Student: An arginine sits at the heart of this site, on a helix beside a phenylalanine and a histidine. The target is the ribonuclease P protein component from Chloroflexota: MQRKFRIHTSNQFQRVRHEGRSYHHDLMVLLVAPNRLPFNRFGIITSRRVGKAVQRNRVRRLLREALRRLMIDMPSGYDIVVVAKSALVGQEFNTIVEVLRLLFRRAGLVEDLIEGW

The starting design is a 69-residue minibinder: MSRRERLARALAGEVPLTPEEQMQGQRNSLDIIEALTDDPEQIREARRLVAEGDPEALARLRRRVLEAQ

How does it meet that arginine?

Tutor: That is target R17, which binder G25, N28, S29, I32 and R62 all touch. The binder's second helix runs across the site, flanked by its first and fourth. Every structure here is computed, so read each effect on binding as a prediction rather than a measurement. Each step alters the incumbent, the best design so far.

Student: The first step is P55S, at a fourth-helix proline with no steady target contact. What happens?

Tutor: Predicted affinity is essentially unchanged, and the start remains the incumbent. Serine is no more engaged than proline, which probably explains it, although binder Q69 loses its hydrogen bond to target S47.

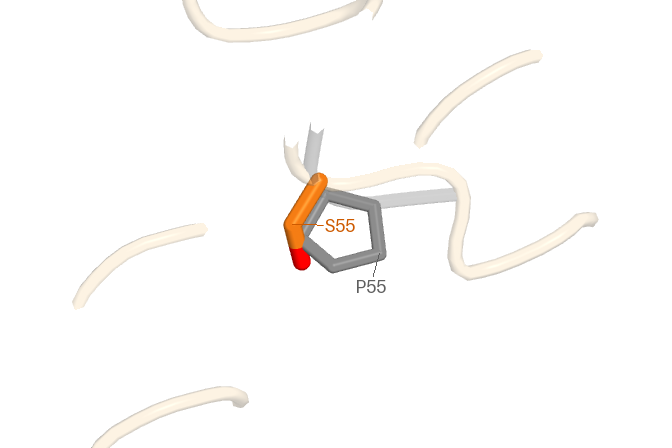
Binder P55S, with no target residue near enough to draw; close-ups show old side chains in gray, new ones in orange and target residues in blue. Dashes in these pictures mark polar contacts in a single prediction; the description keeps to bonds found in a majority of the models.

Student: What about S29A+A35G+A59G? S29 hydrogen-bonds to target R17, A35 rests against target V83 and K85, and A59 has no steady partner.

Tutor: It is predicted to bind far more weakly, with no reliable placement on the target. Losing the serine hydroxyl and putting flexible glycines into two helices could both contribute.

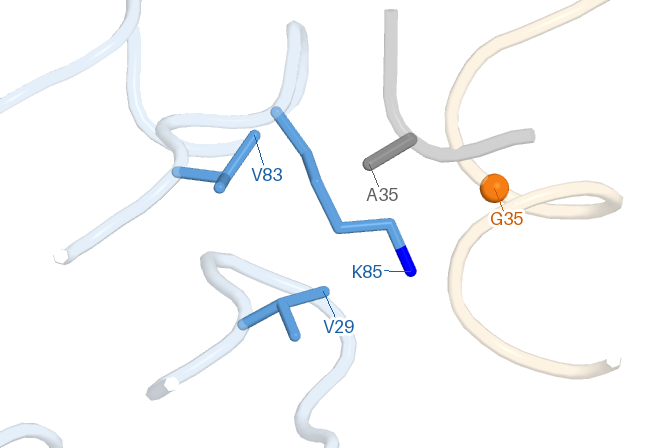
Binder A35G beside target V29, V83 and K85.

Student: And R4V+L7A, in the first helix? R4 forms a salt bridge with target E19, bonds to the P34 backbone and touches R15, N35 and R36. L7 lies against target R15, H18 and E19.

Tutor: Predicted affinity decreases sharply, and the binding geometry becomes uncertain. The shorter side chains probably cannot span this patch, though their effects cannot be separated.

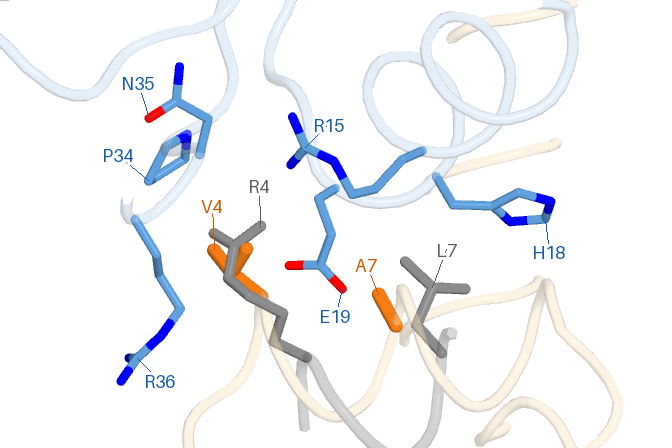
Binder R4V+L7A near target R15, H18, E19 and R36.

Student: D38E lengthens a loop aspartate that forms a salt bridge with target R49. Does that matter?

Tutor: It is about level by the score and is not kept. Glutamate still touches target R49 but trades the salt bridge for a hydrogen bond to target S86, apparently an even exchange.

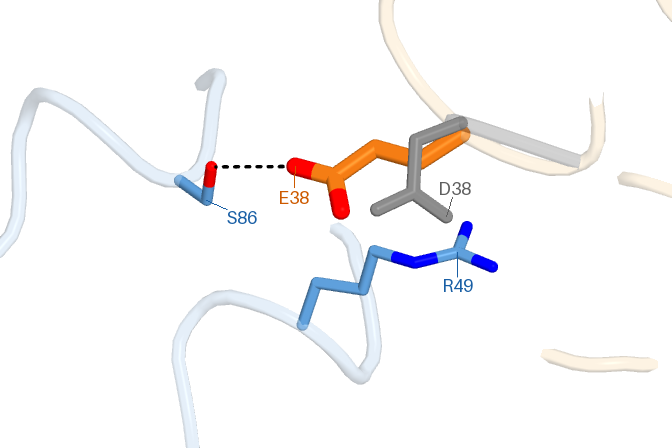
Binder D38E with target R49 and S86.

Student: Next is L17Q+S29I+Q69D. L17 touches target H18, S29 bonds to target R17, and Q69 bonds to target S47 and the R48 backbone.

Tutor: This is far inferior by the score, and no dependable complex emerges. A nonpolar contact turns polar, a hydroxyl disappears, and the terminal side chain becomes shorter and charged. Any of these might be responsible.

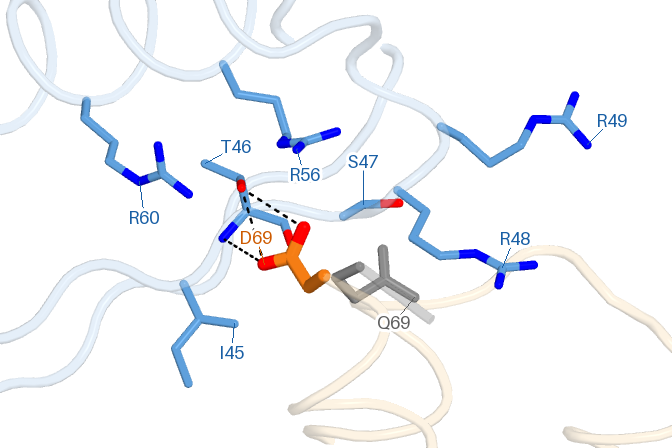
Binder Q69D near target S47, R48, R49 and R56.

Student: How does D31E+T37V fare? D31 hydrogen-bonds to target S22 and H24, while T37 only grazes target R49.

Tutor: It is predicted to bind more weakly, with its placement unresolved. Glutamate may be too long here, or valine may disturb the binder's loop.

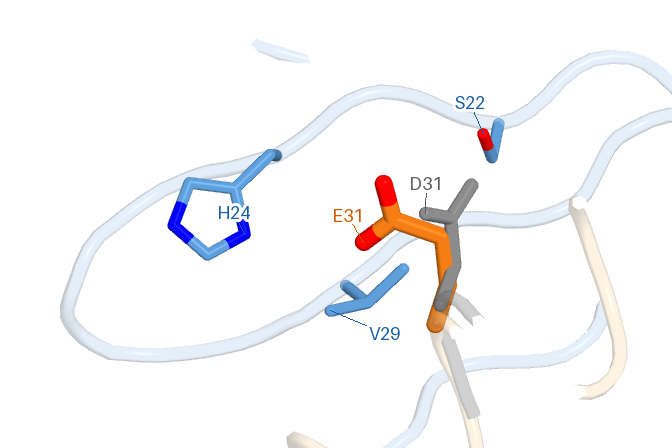
Binder D31E facing target S22, H24 and V29.

Student: D31A+R62F changes that same aspartate, plus a fourth-helix arginine lying against target R17. What follows?

Tutor: Predicted affinity increases, making this the incumbent. F62 packs against target F13 and R17, while A31 only brushes target S22, H24 and V29. Binder L11 gains target H18 and Q69 gains target R56, while R4's salt bridge and two backbone hydrogen bonds go. Replacing a repelling positive charge with an aromatic ring plausibly helps, but neither substitution is tested alone.

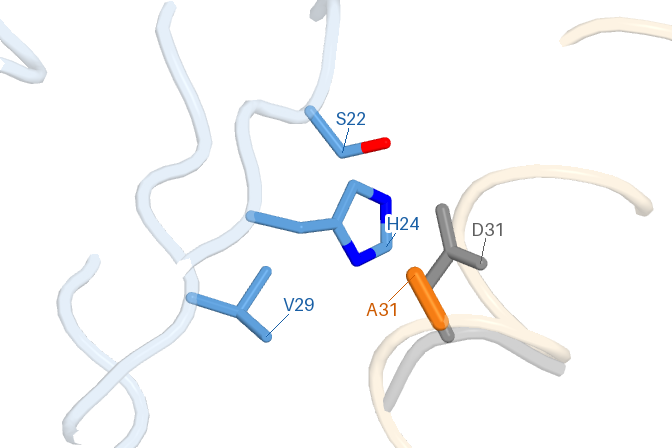
Binder D31A facing target S22, H24 and V29.

Student: Then comes Q24L+G25D. Q24 touches target H18 and bonds to the G20 backbone; G25 skims target R17 and H18.

Tutor: The pair is inferior by the score. L24 meets target H18 and E19, and D25 gains a salt bridge to target R17 and a hydrogen bond to H18. Perhaps those do not repay the lost backbone bond and the cost of stripping water from a carboxylate.

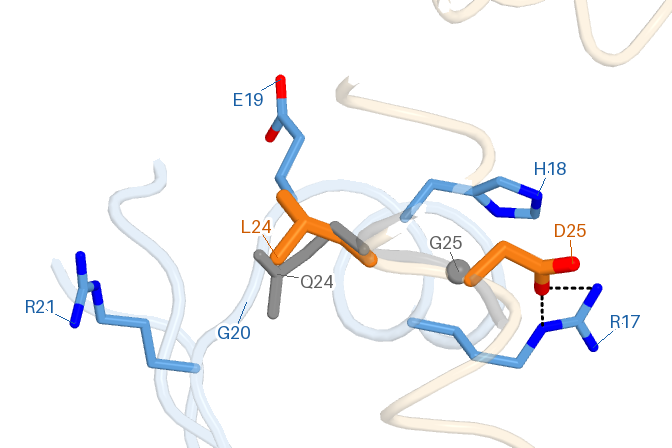
Binder Q24L+G25D along target R17, H18, E19 and G20.

Student: What of R4K+A35E? R4 now bonds to the backbone of target P34 and N35, and A35 still sits against target V83 and K85.

Tutor: It is predicted to bind much more weakly, and has no trustworthy bound arrangement. Lysine keeps the charge but may miss arginine's hydrogen bonds, and glutamate may crowd the alanine's spot despite the nearby target lysine.

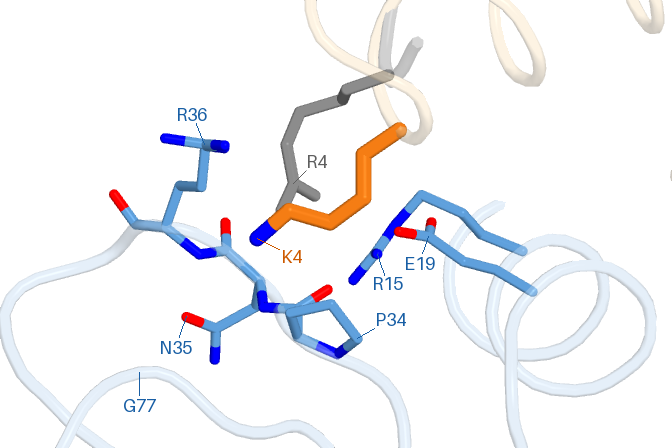
Binder R4K, overlaid on the incumbent's pose, near target R15, E19, P34, N35 and R36.

Student: L66M replaces a fourth-helix leucine that contacts target I45. What is the result?

Tutor: It is predicted to bind more tightly and joins the incumbent. M66 lies against target F13 here. Its flexible, unbranched chain may fit the hydrophobic surface around target F13 and I45 more comfortably.

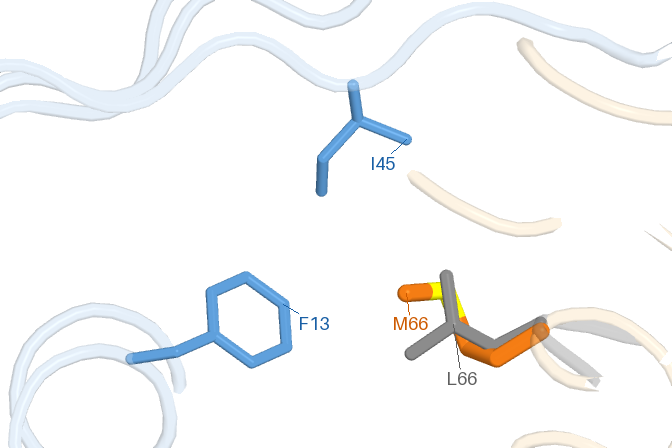
Binder L66M with target F13 and I45.

Student: And L17T+G25E+A35N? L17 leans on target H18, G25 scarcely reaches target R17 and H18, and A35 meets target V83 and K85.

Tutor: Predicted affinity decreases greatly. E25 forms a salt bridge with target R17, but T17 has no steady contact, binder N35 keeps only target K85, and the first helix loses packing on target R15 and H18. Those losses may outweigh the new charge pair.

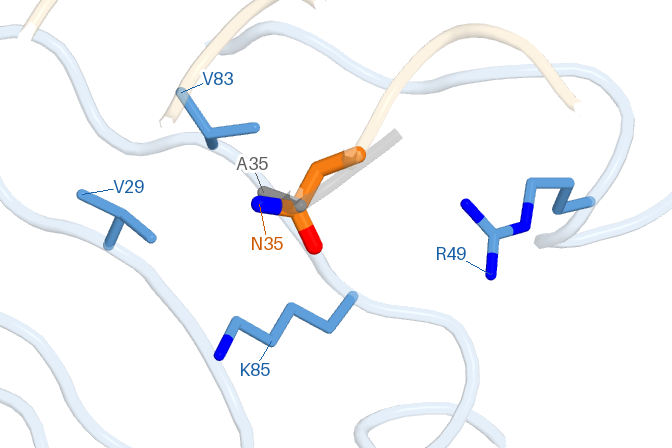
Binder A35N among target V29, R49, V83 and K85.

Student: N28H alters an asparagine that bonds to the backbone of target R17 and G20 and touches L31. How does histidine do?

Tutor: It is far inferior by the score. H28 keeps the bond to target R17 and adds one to S22, but loses the one to G20. Binder R4, L17 and M66 also shed contacts. The compact amide seems matched to this backbone, whereas the ring may shift the whole binder.

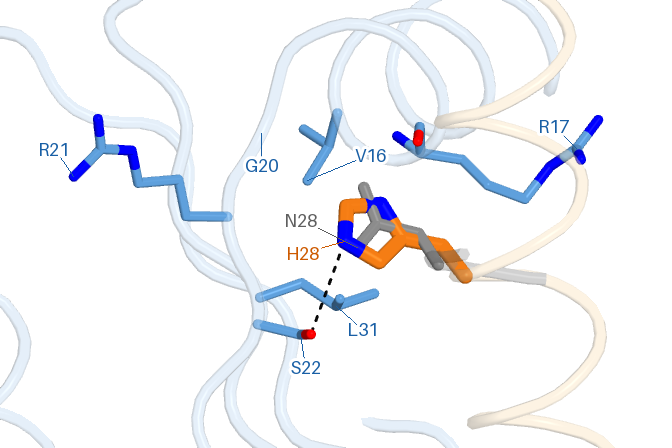
Binder N28H near target R17, G20, S22 and L31.

Student: Consider Q24F+A59S. Q24 still contacts target H18 and G20, and A59 has no steady contact.

Tutor: Predicted affinity stays about the same, so the incumbent stands. F24 spreads over target H18, E19 and R21, S59 grazes target R17, and M66 picks up target I45. The added packing may just offset the lost hydrogen bond.

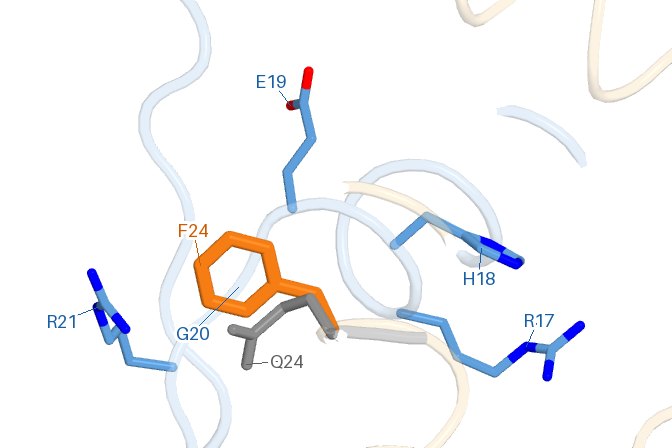
Binder Q24F beside target H18, E19 and R21.

Student: What about Q24E+A31E+D38S? Besides that glutamine, it replaces A31, lightly touching target S22, H24 and V29, and D38, paired with target R49.

Tutor: It is predicted to bind far more weakly, leaving no credible interface to inspect. Removing the salt bridge could hurt. Both variants with glutamate at binder position 31 fare poorly, but each carries other substitutions.

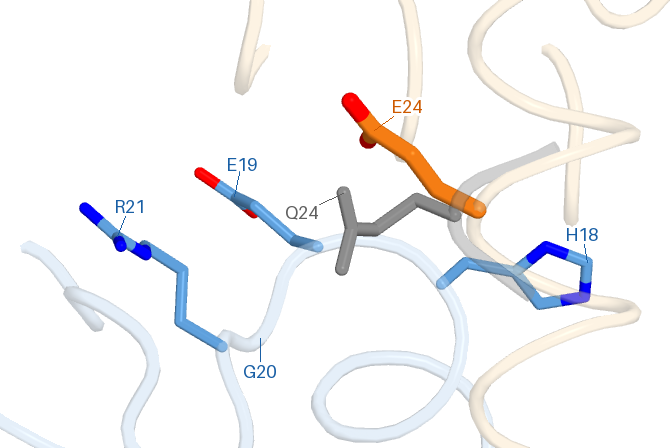
Binder Q24E beside target H18, E19, G20 and R21.

Student: R6H+Q24F+A59S combines the earlier pair with a change at R6, a first-helix residue lacking steady target contact. How does it compare?

Tutor: It is superior by the score, and all three substitutions enter the incumbent. F24 covers target H18 and E19, and S59 just reaches target R17. Binder L36 gains a backbone hydrogen bond to target R49 and M66 contacts target I45, while I32 leaves target R17.

Only R6H distinguishes this from the earlier pair, yet H6 has no steady partner, so direct contacts do not explain the gain. Less positive charge near an arginine-rich target is one possibility.

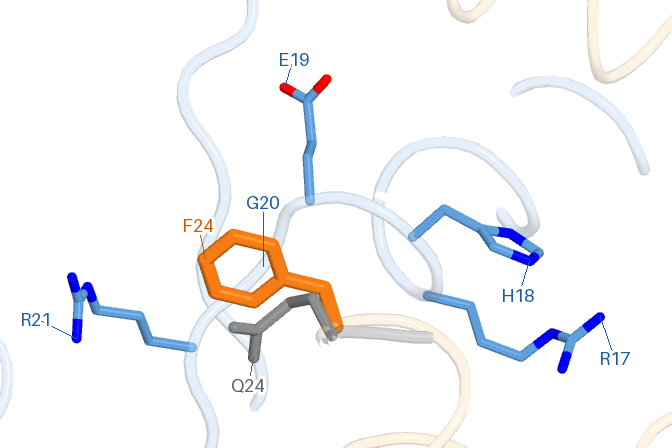
Binder Q24F with target R17, H18, E19, G20 and R21.

Student: And L11M+L17I+F24L? All three old residues touch target H18. L11 also meets target Q14 and R15, and F24 meets target E19.

Tutor: Predicted affinity decreases. M11 loses steady contact, I17 and L24 only skim the surface, and L36 loses its bond to target R49. All three replacements are hydrophobic, suggesting that shape and reach matter around target H18.

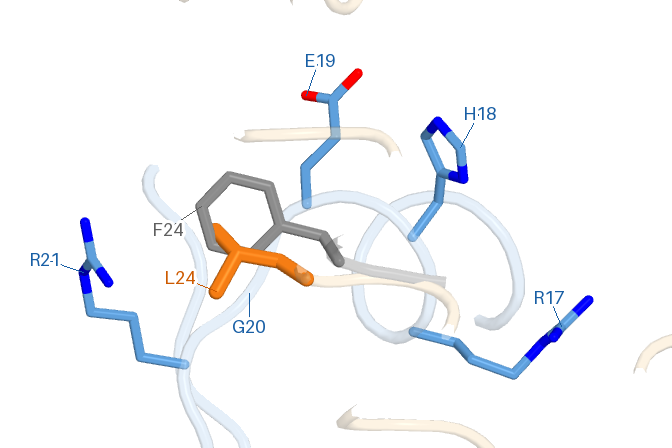
Binder F24L near target R17, H18, E19 and G20.

Student: Which design comes out best overall?

Tutor: The one carrying R6H+Q24F+D31A+A59S+R62F+L66M. It has a confidently modeled interface and is predicted to bind far more tightly than the start: MSRREHLARALAGEVPLTPEEQMFGQRNSLAIIEALTDDPEQIREARRLVAEGDPEALSRLFRRVMEAQ

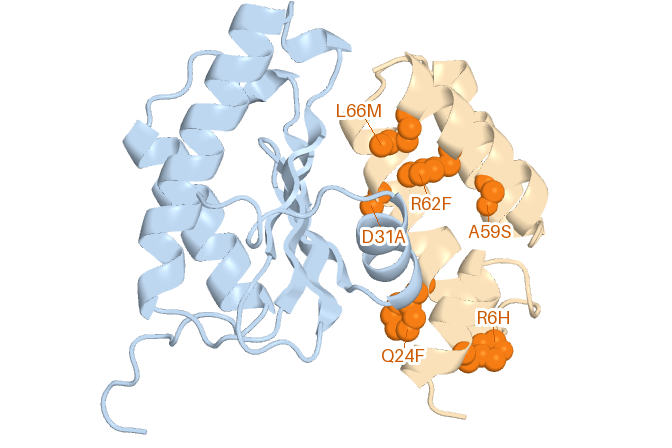
The final complex, with the target pale blue, the binder pale orange and side chains that differ from the start as orange spheres.

Student: So what does this target want from a binder?

Tutor: The predictions favor a compact polar center surrounded by hydrophobic packing. Binder N28 bonds to the backbone of target R17 and G20, and S29 offers target R17 a hydroxyl. Binder I32, L36, aromatic F62 and flexible M66 cover target F13, L31, I45 and V83, with small A35 against target V83 and K85. Binder L7, L11, L17 and F24 enclose target H18. At the edges, R4 meets target R36, an acid at position 38 faces target R49, and Q69 bonds to target R48 and R56.

They disfavor histidine at binder position 28, and combinations that shorten R4 and L7, replace L17, S29 or A35, or put an acid at 25 or glutamate at 31. Only N28H among these is isolated, so the other warnings are tentative. Even on this positively charged surface, the predictions favor preserving close fit over adding a salt bridge.